Side-chain preferences of a nanobody directed at a CesT family chaperone

The target was a Tir chaperone protein (CesT) family protein from Burkholderiaceae: MNHARYTRFVRDLCASAALDDPAPLLESGRFVIEGHAVTLDYDERRDPAHVRVLTDLGELAAAEREEVCRTALEANFHTATPWDGMVCLDPASARLNYLLFFPLDGSRSGGELIGKIWQLVDGREDE

The starting binder was a nanobody: EVQLVESGGGLVQAGGSLRLSCAASGVTHFNAILGWYRQAPGKQRVVVASITSGGSTDYPDSVKGRFTISRDNAKNTVYLQMNSLKPEDTAVYYCAKTIFILGSVIDHWGQGTQVTVSS

In silico complex, binder last:
């Protein structure tokens, strides 16, 4: 049941991003927005109701590390829902990532996810 | 430690061209917008060009078609090509790097380079 919902979500996401074939995304869980790798991490045993979505924000220079990490921690304090997401550090690579949880209950669309990630990586303010 | 240093400013006749450079050190291009701003005497500092990490550019109407922002990530350098310069373009030009983190903003600024366009 929940794996079928994940498959449906991936097809919706592909349609929203104008990707013709969902099979590569279903297999890899990876795609790219504005040069940023995005990983769809779905594990039915961990959480059948959500997809863990990671957007790679890149390597963090030593000179920027304290300021960027402090800003990220302060911003995370205001995160209200799993959909709002947070900025975190991948312990394996030391790269910053934007993490959110996409609900498979039909409350959100693939287009909304694409828009949310694009707004984050583009860096421009909402009006 | 993070430094942005502008160069390439000077005096030029109306209709002429200048190429500004901004050398960045102590930074990466991690999720950042690079931009050129200018401030004329007695005026507010305003954006004249921006470029995202993905390469998207934006310009106000006053310079669109005349100014081009570009970047060289290998050299950590951003450029502003200014063509068809007008006396109204006279200002101090600043390079800036802006990082957005969930609505929060980190800005780094250069010290500026003077551009003077004579009639």
């Amino acid at each position: 049941m929940n794996h079928a919902r994940y498959t449906r979500f991936v097809r919706d996401l592909c349609a929203s991003a104008a990707l013709d074939d969902p099979a590569p995304l279903l297999e890899s869980g990876r795609f790219v927005i504005e040069g940023h790798a995005v990983t769809l991490d779905y594990d039915e045993r961990r959480d059948p109701a959500h997809v863990r979505v990671l957007t790679d924000l890149g390597e963090l220079a030593a000179a920027e590390r304290e300021e960027v990490c402090r800003t990220a921690l302060e911003a995370n304090f205001h995160t209200a829902t799993p959909w709002d997401g947070m900025v975190c550090l991948d312990p394996a690579s030391a790269r910053l990532n934007y993490l959110l949880f996409f609900p498979l209950d039909g409350s959100r669309s693939g287009g909304e996810l694409i828009g949310k990630i694009w707004q984050l990586v583009d860096g421009r303010e909402d009006e | 430690e993070v430094q942005l240093v502008e160069s390439g400013g000077g005096l030029v006749q109306a209709g002429g061209s200048l190429r500004l450079s901004c050398a960045a050190s102590g930074v990466t291009h991690f999720n950042a917008i690079l931009g050129w701003y200018r401030q004329a005497p007695g005026k507010q500092r305003v954006v004249v060009a921006s470029i995202t990490s993905g390469g998207s550019t934006d310009y106000p109407d006053s310079v669109k078609g005349r100014f081009t922002i570009s970047r060289d990530n290998a050299k950590n350098t951003v450029y502003l090509q200014m063509n068809s310069l007008k006396p109204e373009d006279t200002a101090v030009y600043y390079c800036a790097k802006t990082i957005f983190i969930l609505g929060s903003v980190i800005d780094h600024w250069g010290q500026g380079t003077q551009v003077t366009v004579s009639s």

All structures and outcomes were computational predictions, with nothing measured experimentally. Numbering is sequential along each chain and follows no antibody scheme.

The site combined a hydrophobic helix-and-strand surface with charged edges. The binder's CDR3 placed Ile101, Leu102 and Ile106 over a target patch including Val68, Thr71, Val87 and Tyr98, while CDR1 lay along target Leu57 to Ala61. Binder Lys97 paired with target Glu64, and binder His108 hydrogen-bonded to target Glu67. Every mutation was made in the binder, and each variant was compared with its parent, the current lead.

1. Mutating aspartate 58 to lysine and isoleucine 106 to threonine was predicted to destabilize the complex. Asp58 had grazed target Arg124, and Ile106 had rested on target Glu67, Val68 and Thr71. Charge repulsion or reduced hydrophobic contact was plausible, but the variant could not be placed reliably.

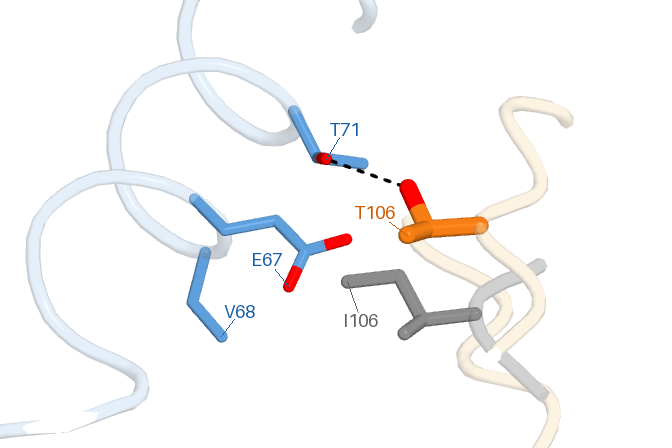
Isoleucine 106 (old side chain, gray) to threonine (new, orange), with target Glu67, Val68 and Thr71 (blue). In every panel, a dashed line is a polar contact in that particular model; only those that persist from model to model count as bonds in the text.

2. Serine 53 to leucine with isoleucine 99 to histidine lowered predicted affinity. Ser53 had hydrogen-bonded to target His36, while Ile99 had lightly touched target Glu64 and Val68. Losing a hydroxyl or adding a polar ring might have mattered, although the new binding geometry was uncertain.

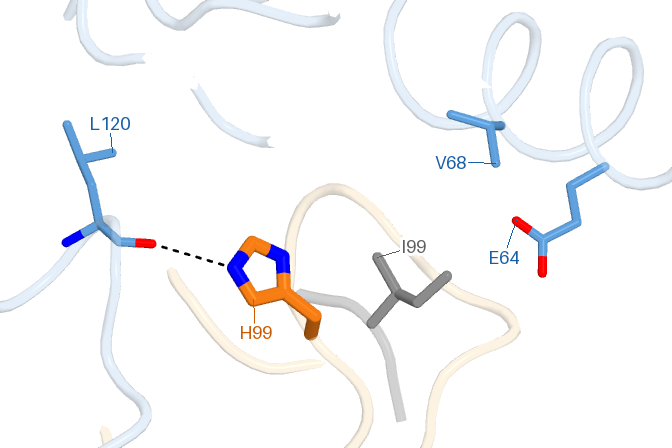
Isoleucine 99 to histidine, with target Glu64, Val68 and Leu120.

3. Phenylalanine 30 to valine with leucine 102 to methionine left predicted affinity about level, and the lead was retained. Valine kept only target Leu57 from the ring's broad footprint. Methionine preserved packing against target Met86, Val87 and Tyr98 and exchanged Ala75 for Gly85, suggesting that a flexible hydrophobic chain could substitute for leucine.

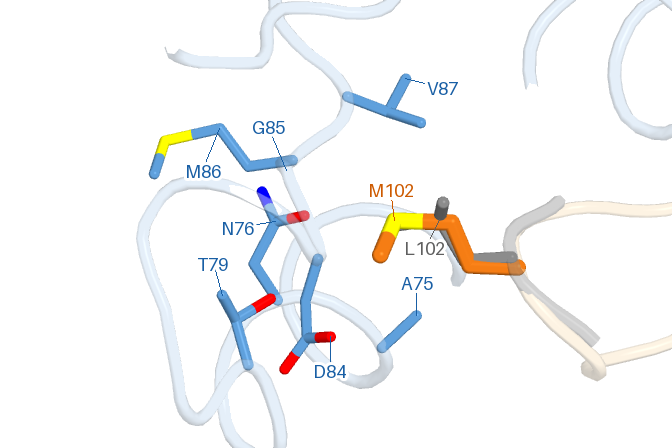
Leucine 102 to methionine, with target Ala75, Gly85, Met86 and Val87.

4. Isoleucine 101 to tyrosine with isoleucine 106 to valine was expected to hurt binding. Ile101 had nestled among target Val68, Thr71, Ala72 and Val87, perhaps leaving no room for a phenol ring, while valine offered the target helix less surface. No dependable arrangement emerged to test either explanation.

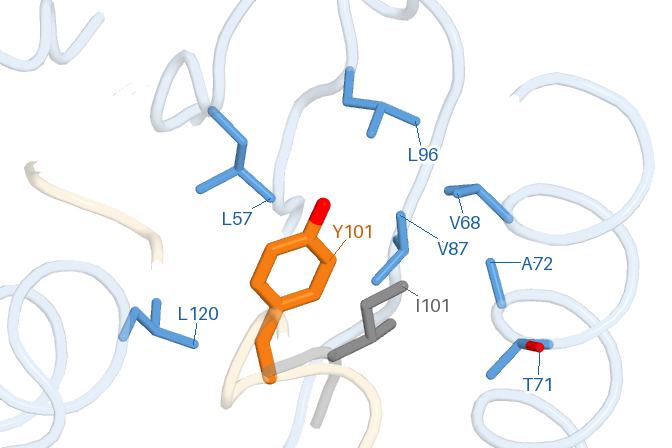
Isoleucine 101 to tyrosine, with target Val68, Thr71, Ala72 and Val87.

5. Serine 56 to arginine with phenylalanine 100 to arginine was predicted to stabilize the complex, and this variant became the current lead. Where serine had made little contact, Arg56 in CDR2 reached target Trp118 and formed a salt bridge with Asp122. Arg100 retained the ring's packing against target Gly123 and Glu125, adding a hydrogen bond to the former's backbone and a salt bridge to the latter. Charge complementarity probably contributed, though neither mutation was tested alone.

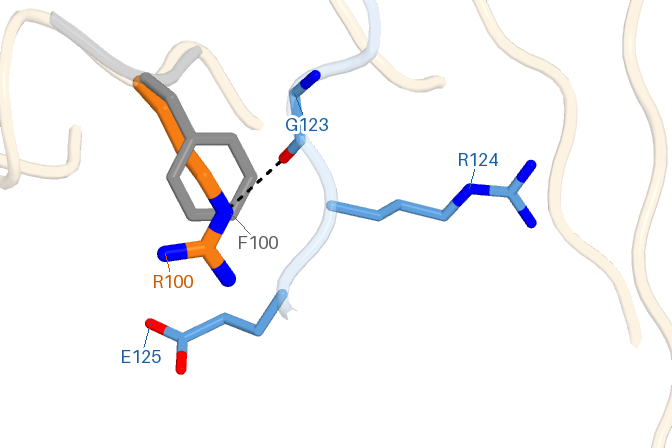
Phenylalanine 100 to arginine, with target Gly123, Arg124 and Glu125.

6. Predicted affinity fell with phenylalanine 30 to glutamate and arginine 100 to serine. Glutamate gave up packing against target Leu57, Leu60, Val68 and Leu96, a surface probably ill suited to a charge. Serine lost arginine's bonds to target Gly123 and Glu125.

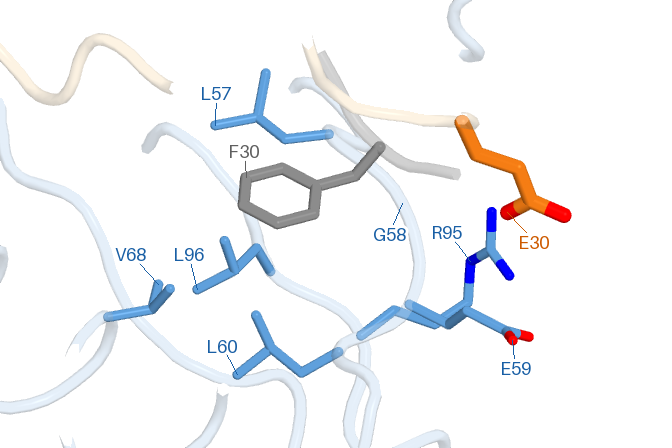
Phenylalanine 30 to glutamate, with target Leu57, Leu60, Val68 and Leu96.

7. Aspartate 58 to glutamate with leucine 102 to tryptophan was predicted to destabilize the complex severely. Glu58 lost the salt bridge that Asp58 made to target Arg124 in the current lead. Trp102 left target Met86 and Val87 and met Asp84, suggesting that the indole was too bulky for leucine's place.

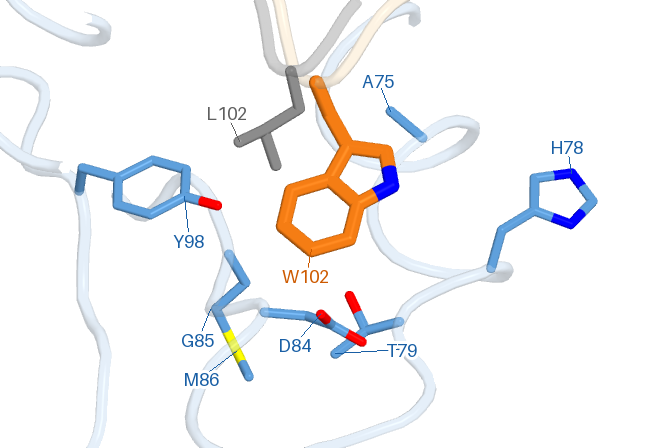
Leucine 102 to tryptophan, with target Ala75, Asp84, Met86 and Tyr98.

8. Arginine 56 to leucine with isoleucine 101 to proline gave much lower predicted affinity, without a trustworthy binding orientation. Leucine could not replace the salt bridge to target Asp122, and proline may have distorted CDR3 where isoleucine had fitted against target Ala72 and Val87.

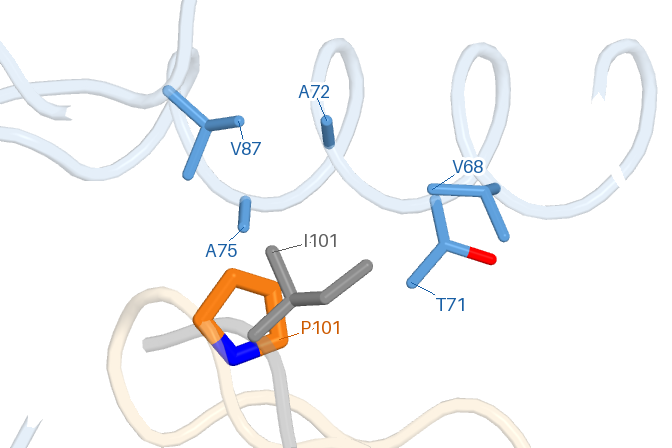
Isoleucine 101 to proline, with target Val68, Thr71, Ala72 and Val87.

9. Glycine 26 to lysine with leucine 102 to isoleucine was expected to hurt. Lysine found no stable partner where glycine had skimmed the target. Ile102 lost target Ala75, and neighbouring binder Ile101 lost target Val87, so branching nearer the backbone may have shifted the loop.

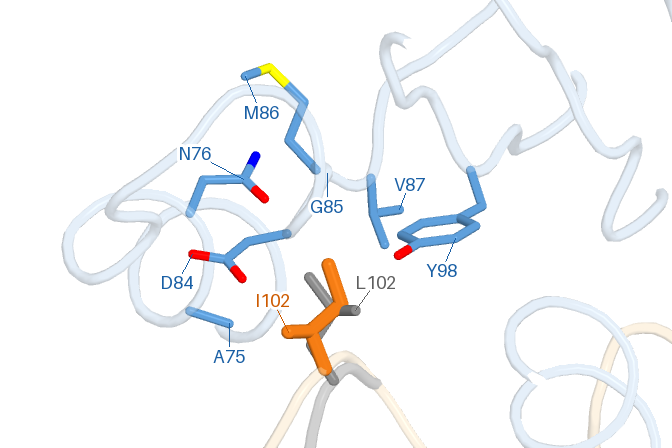
Leucine 102 to isoleucine, with target Ala75, Met86, Val87 and Tyr98.

10. Threonine 28 to valine with leucine 102 to arginine lowered predicted affinity. Valine, lacking a hydroxyl, lost threonine's hydrogen bonds to target Glu64. Arg102 hydrogen-bonded to target Thr79 and the Gly85 backbone but abandoned Met86, Val87 and Tyr98, apparently a poor exchange for hydrophobic packing.

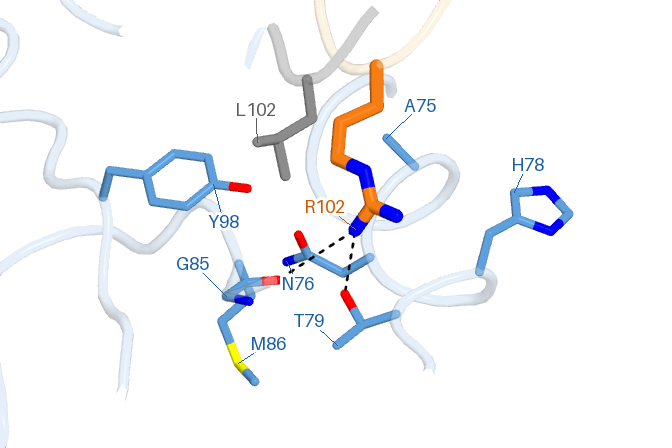
Leucine 102 to arginine, with target Ala75, Thr79, Gly85 and Tyr98.

11. Isoleucine 99 to tyrosine with isoleucine 106 to leucine was predicted to destabilize the complex. Tyr99 turned glancing contacts with target Glu64 and Val68 into packing and hydrogen-bonded to the glutamate. However, Leu106 lost target Thr71, and binder Asn31 lost its backbone bond to target Leu57, which may have outweighed those gains.

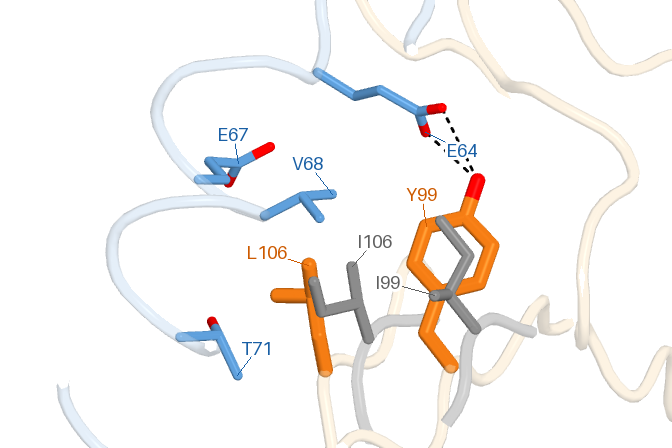
Isoleucine 106 to leucine and isoleucine 99 to tyrosine, with target Glu64, Glu67, Val68 and Thr71.

12. Phenylalanine 30 to threonine with asparagine 31 to isoleucine gave much higher predicted affinity, and both mutations were carried forward. Thr30 traded most of the ring's packing for hydrogen bonds to target His36 and the Leu57 backbone. Ile31 still lay against target Leu57, without asparagine's backbone bond. Binder Thr28 gained a bond to the backbone of target Ala61, while binder Ser53 released target His36. CDR1 seemed to have settled into a better fit, although the mutations' contributions were not separated.

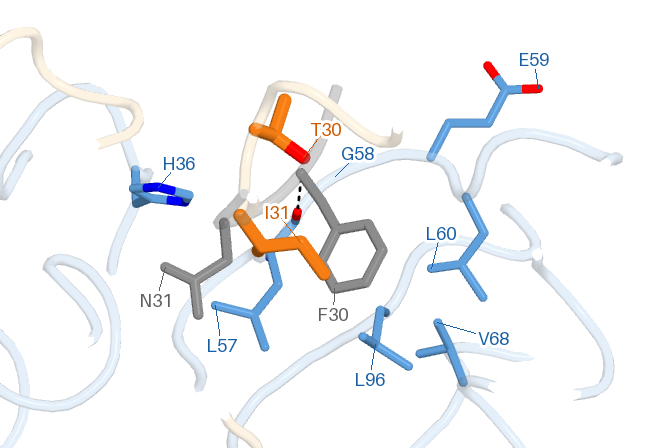
Phenylalanine 30 to threonine and asparagine 31 to isoleucine, with target His36, Leu57 and Gly58.

13. Glycine 26 to serine with isoleucine 31 to asparagine was expected to hurt greatly. Ser26 kept glycine's marginal contacts, whereas Asn31 only brushed target Leu57, and binder Thr28 lost contacts with target Leu60, Ala61 and Glu64. This suggested, without proving, that hydrophobic Ile31 helped seat the remodelled loop.

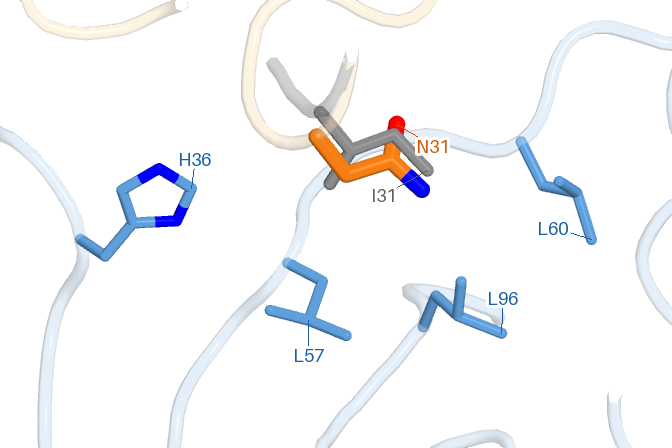
Isoleucine 31 to asparagine, with target His36, Leu57, Leu60 and Leu96.

14. Threonine 52 to histidine with arginine 56 to valine was predicted to destabilize the complex strongly. Previously marginal, position 52 now bonded to the backbone of target Asp122 and leaned on Arg124. Valine, however, lost target Trp118 and Asp122, and binder Asp58 lost target Arg124. Histidine apparently could not compensate for arginine's reach and charge.

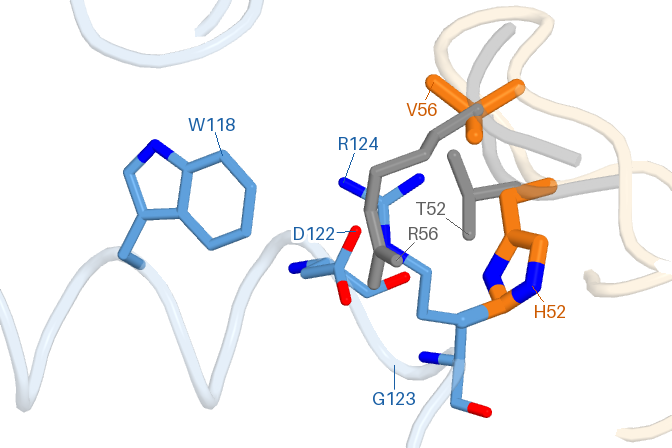
Arginine 56 to valine and threonine 52 to histidine, with target Trp118, Asp122 and Arg124.

15. Aspartate 58 to asparagine with serine 104 to asparagine left predicted affinity essentially unchanged, so the lead stood. Salt bridges from binder positions 58 and 100 to target Arg124 and Glu125 disappeared, while Asn104 sat more closely than serine against target Thr71 and Ala75. Either these effects cancelled or each was small.

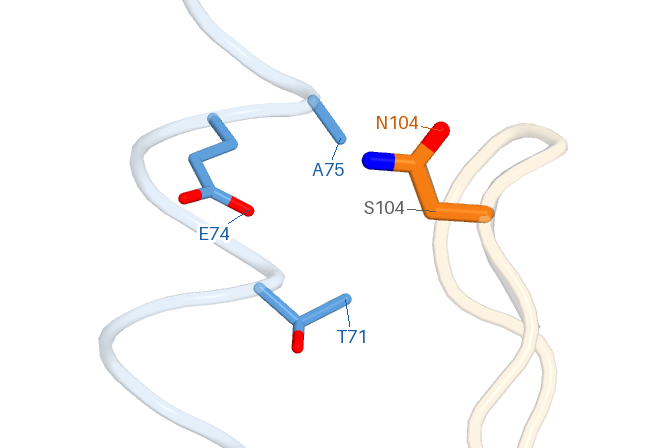
Serine 104 to asparagine, with target Thr71, Glu74 and Ala75.

The best design overall was variant 12: EVQLVESGGGLVQAGGSLRLSCAASGVTHTIAILGWYRQAPGKQRVVVASITSGGRTDYPDSVKGRFTISRDNAKNTVYLQMNSLKPEDTAVYYCAKTIRILGSVIDHWGQGTQVTVSS

It differed from the start by Thr30, Ile31, Arg56 and Arg100. Its predicted affinity was much higher, and its interface was modelled with moderate confidence.

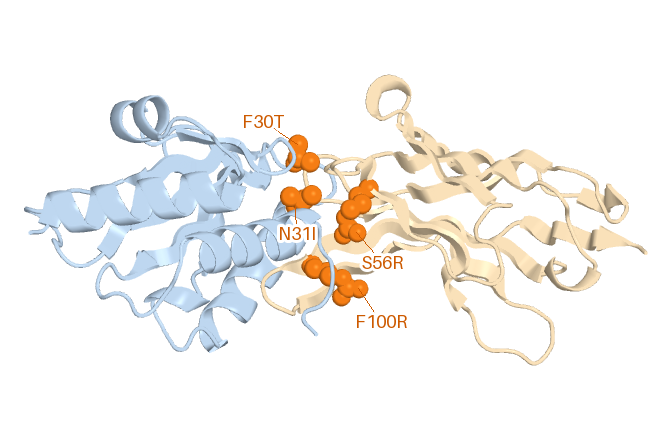
The final complex, with the target pale blue, the binder pale orange and side chains differing from the start as orange spheres.

The predictions favored a hydrophobic centre of binder Ile101, Leu102 and Ile106, with methionine apparently tolerated at 102. In CDR1 they favored small hydrogen-bonding threonines at 28 and 30, beside an isoleucine at 31 against target Leu57. At the edge, long cationic side chains at 56 and 100 complemented target Asp122 and Glu125, whereas the salt bridge from binder Asp58 appeared replaceable. Binder Val2, Lys97 and His108 also contacted the target but were never varied.

Because mutations came in pairs, individual preferences remained inferences. Within that limit, the predictions favored avoiding tyrosine or proline at 101; tryptophan, isoleucine or arginine at 102; smaller or differently branched residues at 106; glutamate at 30; and short, uncharged replacements for either arginine.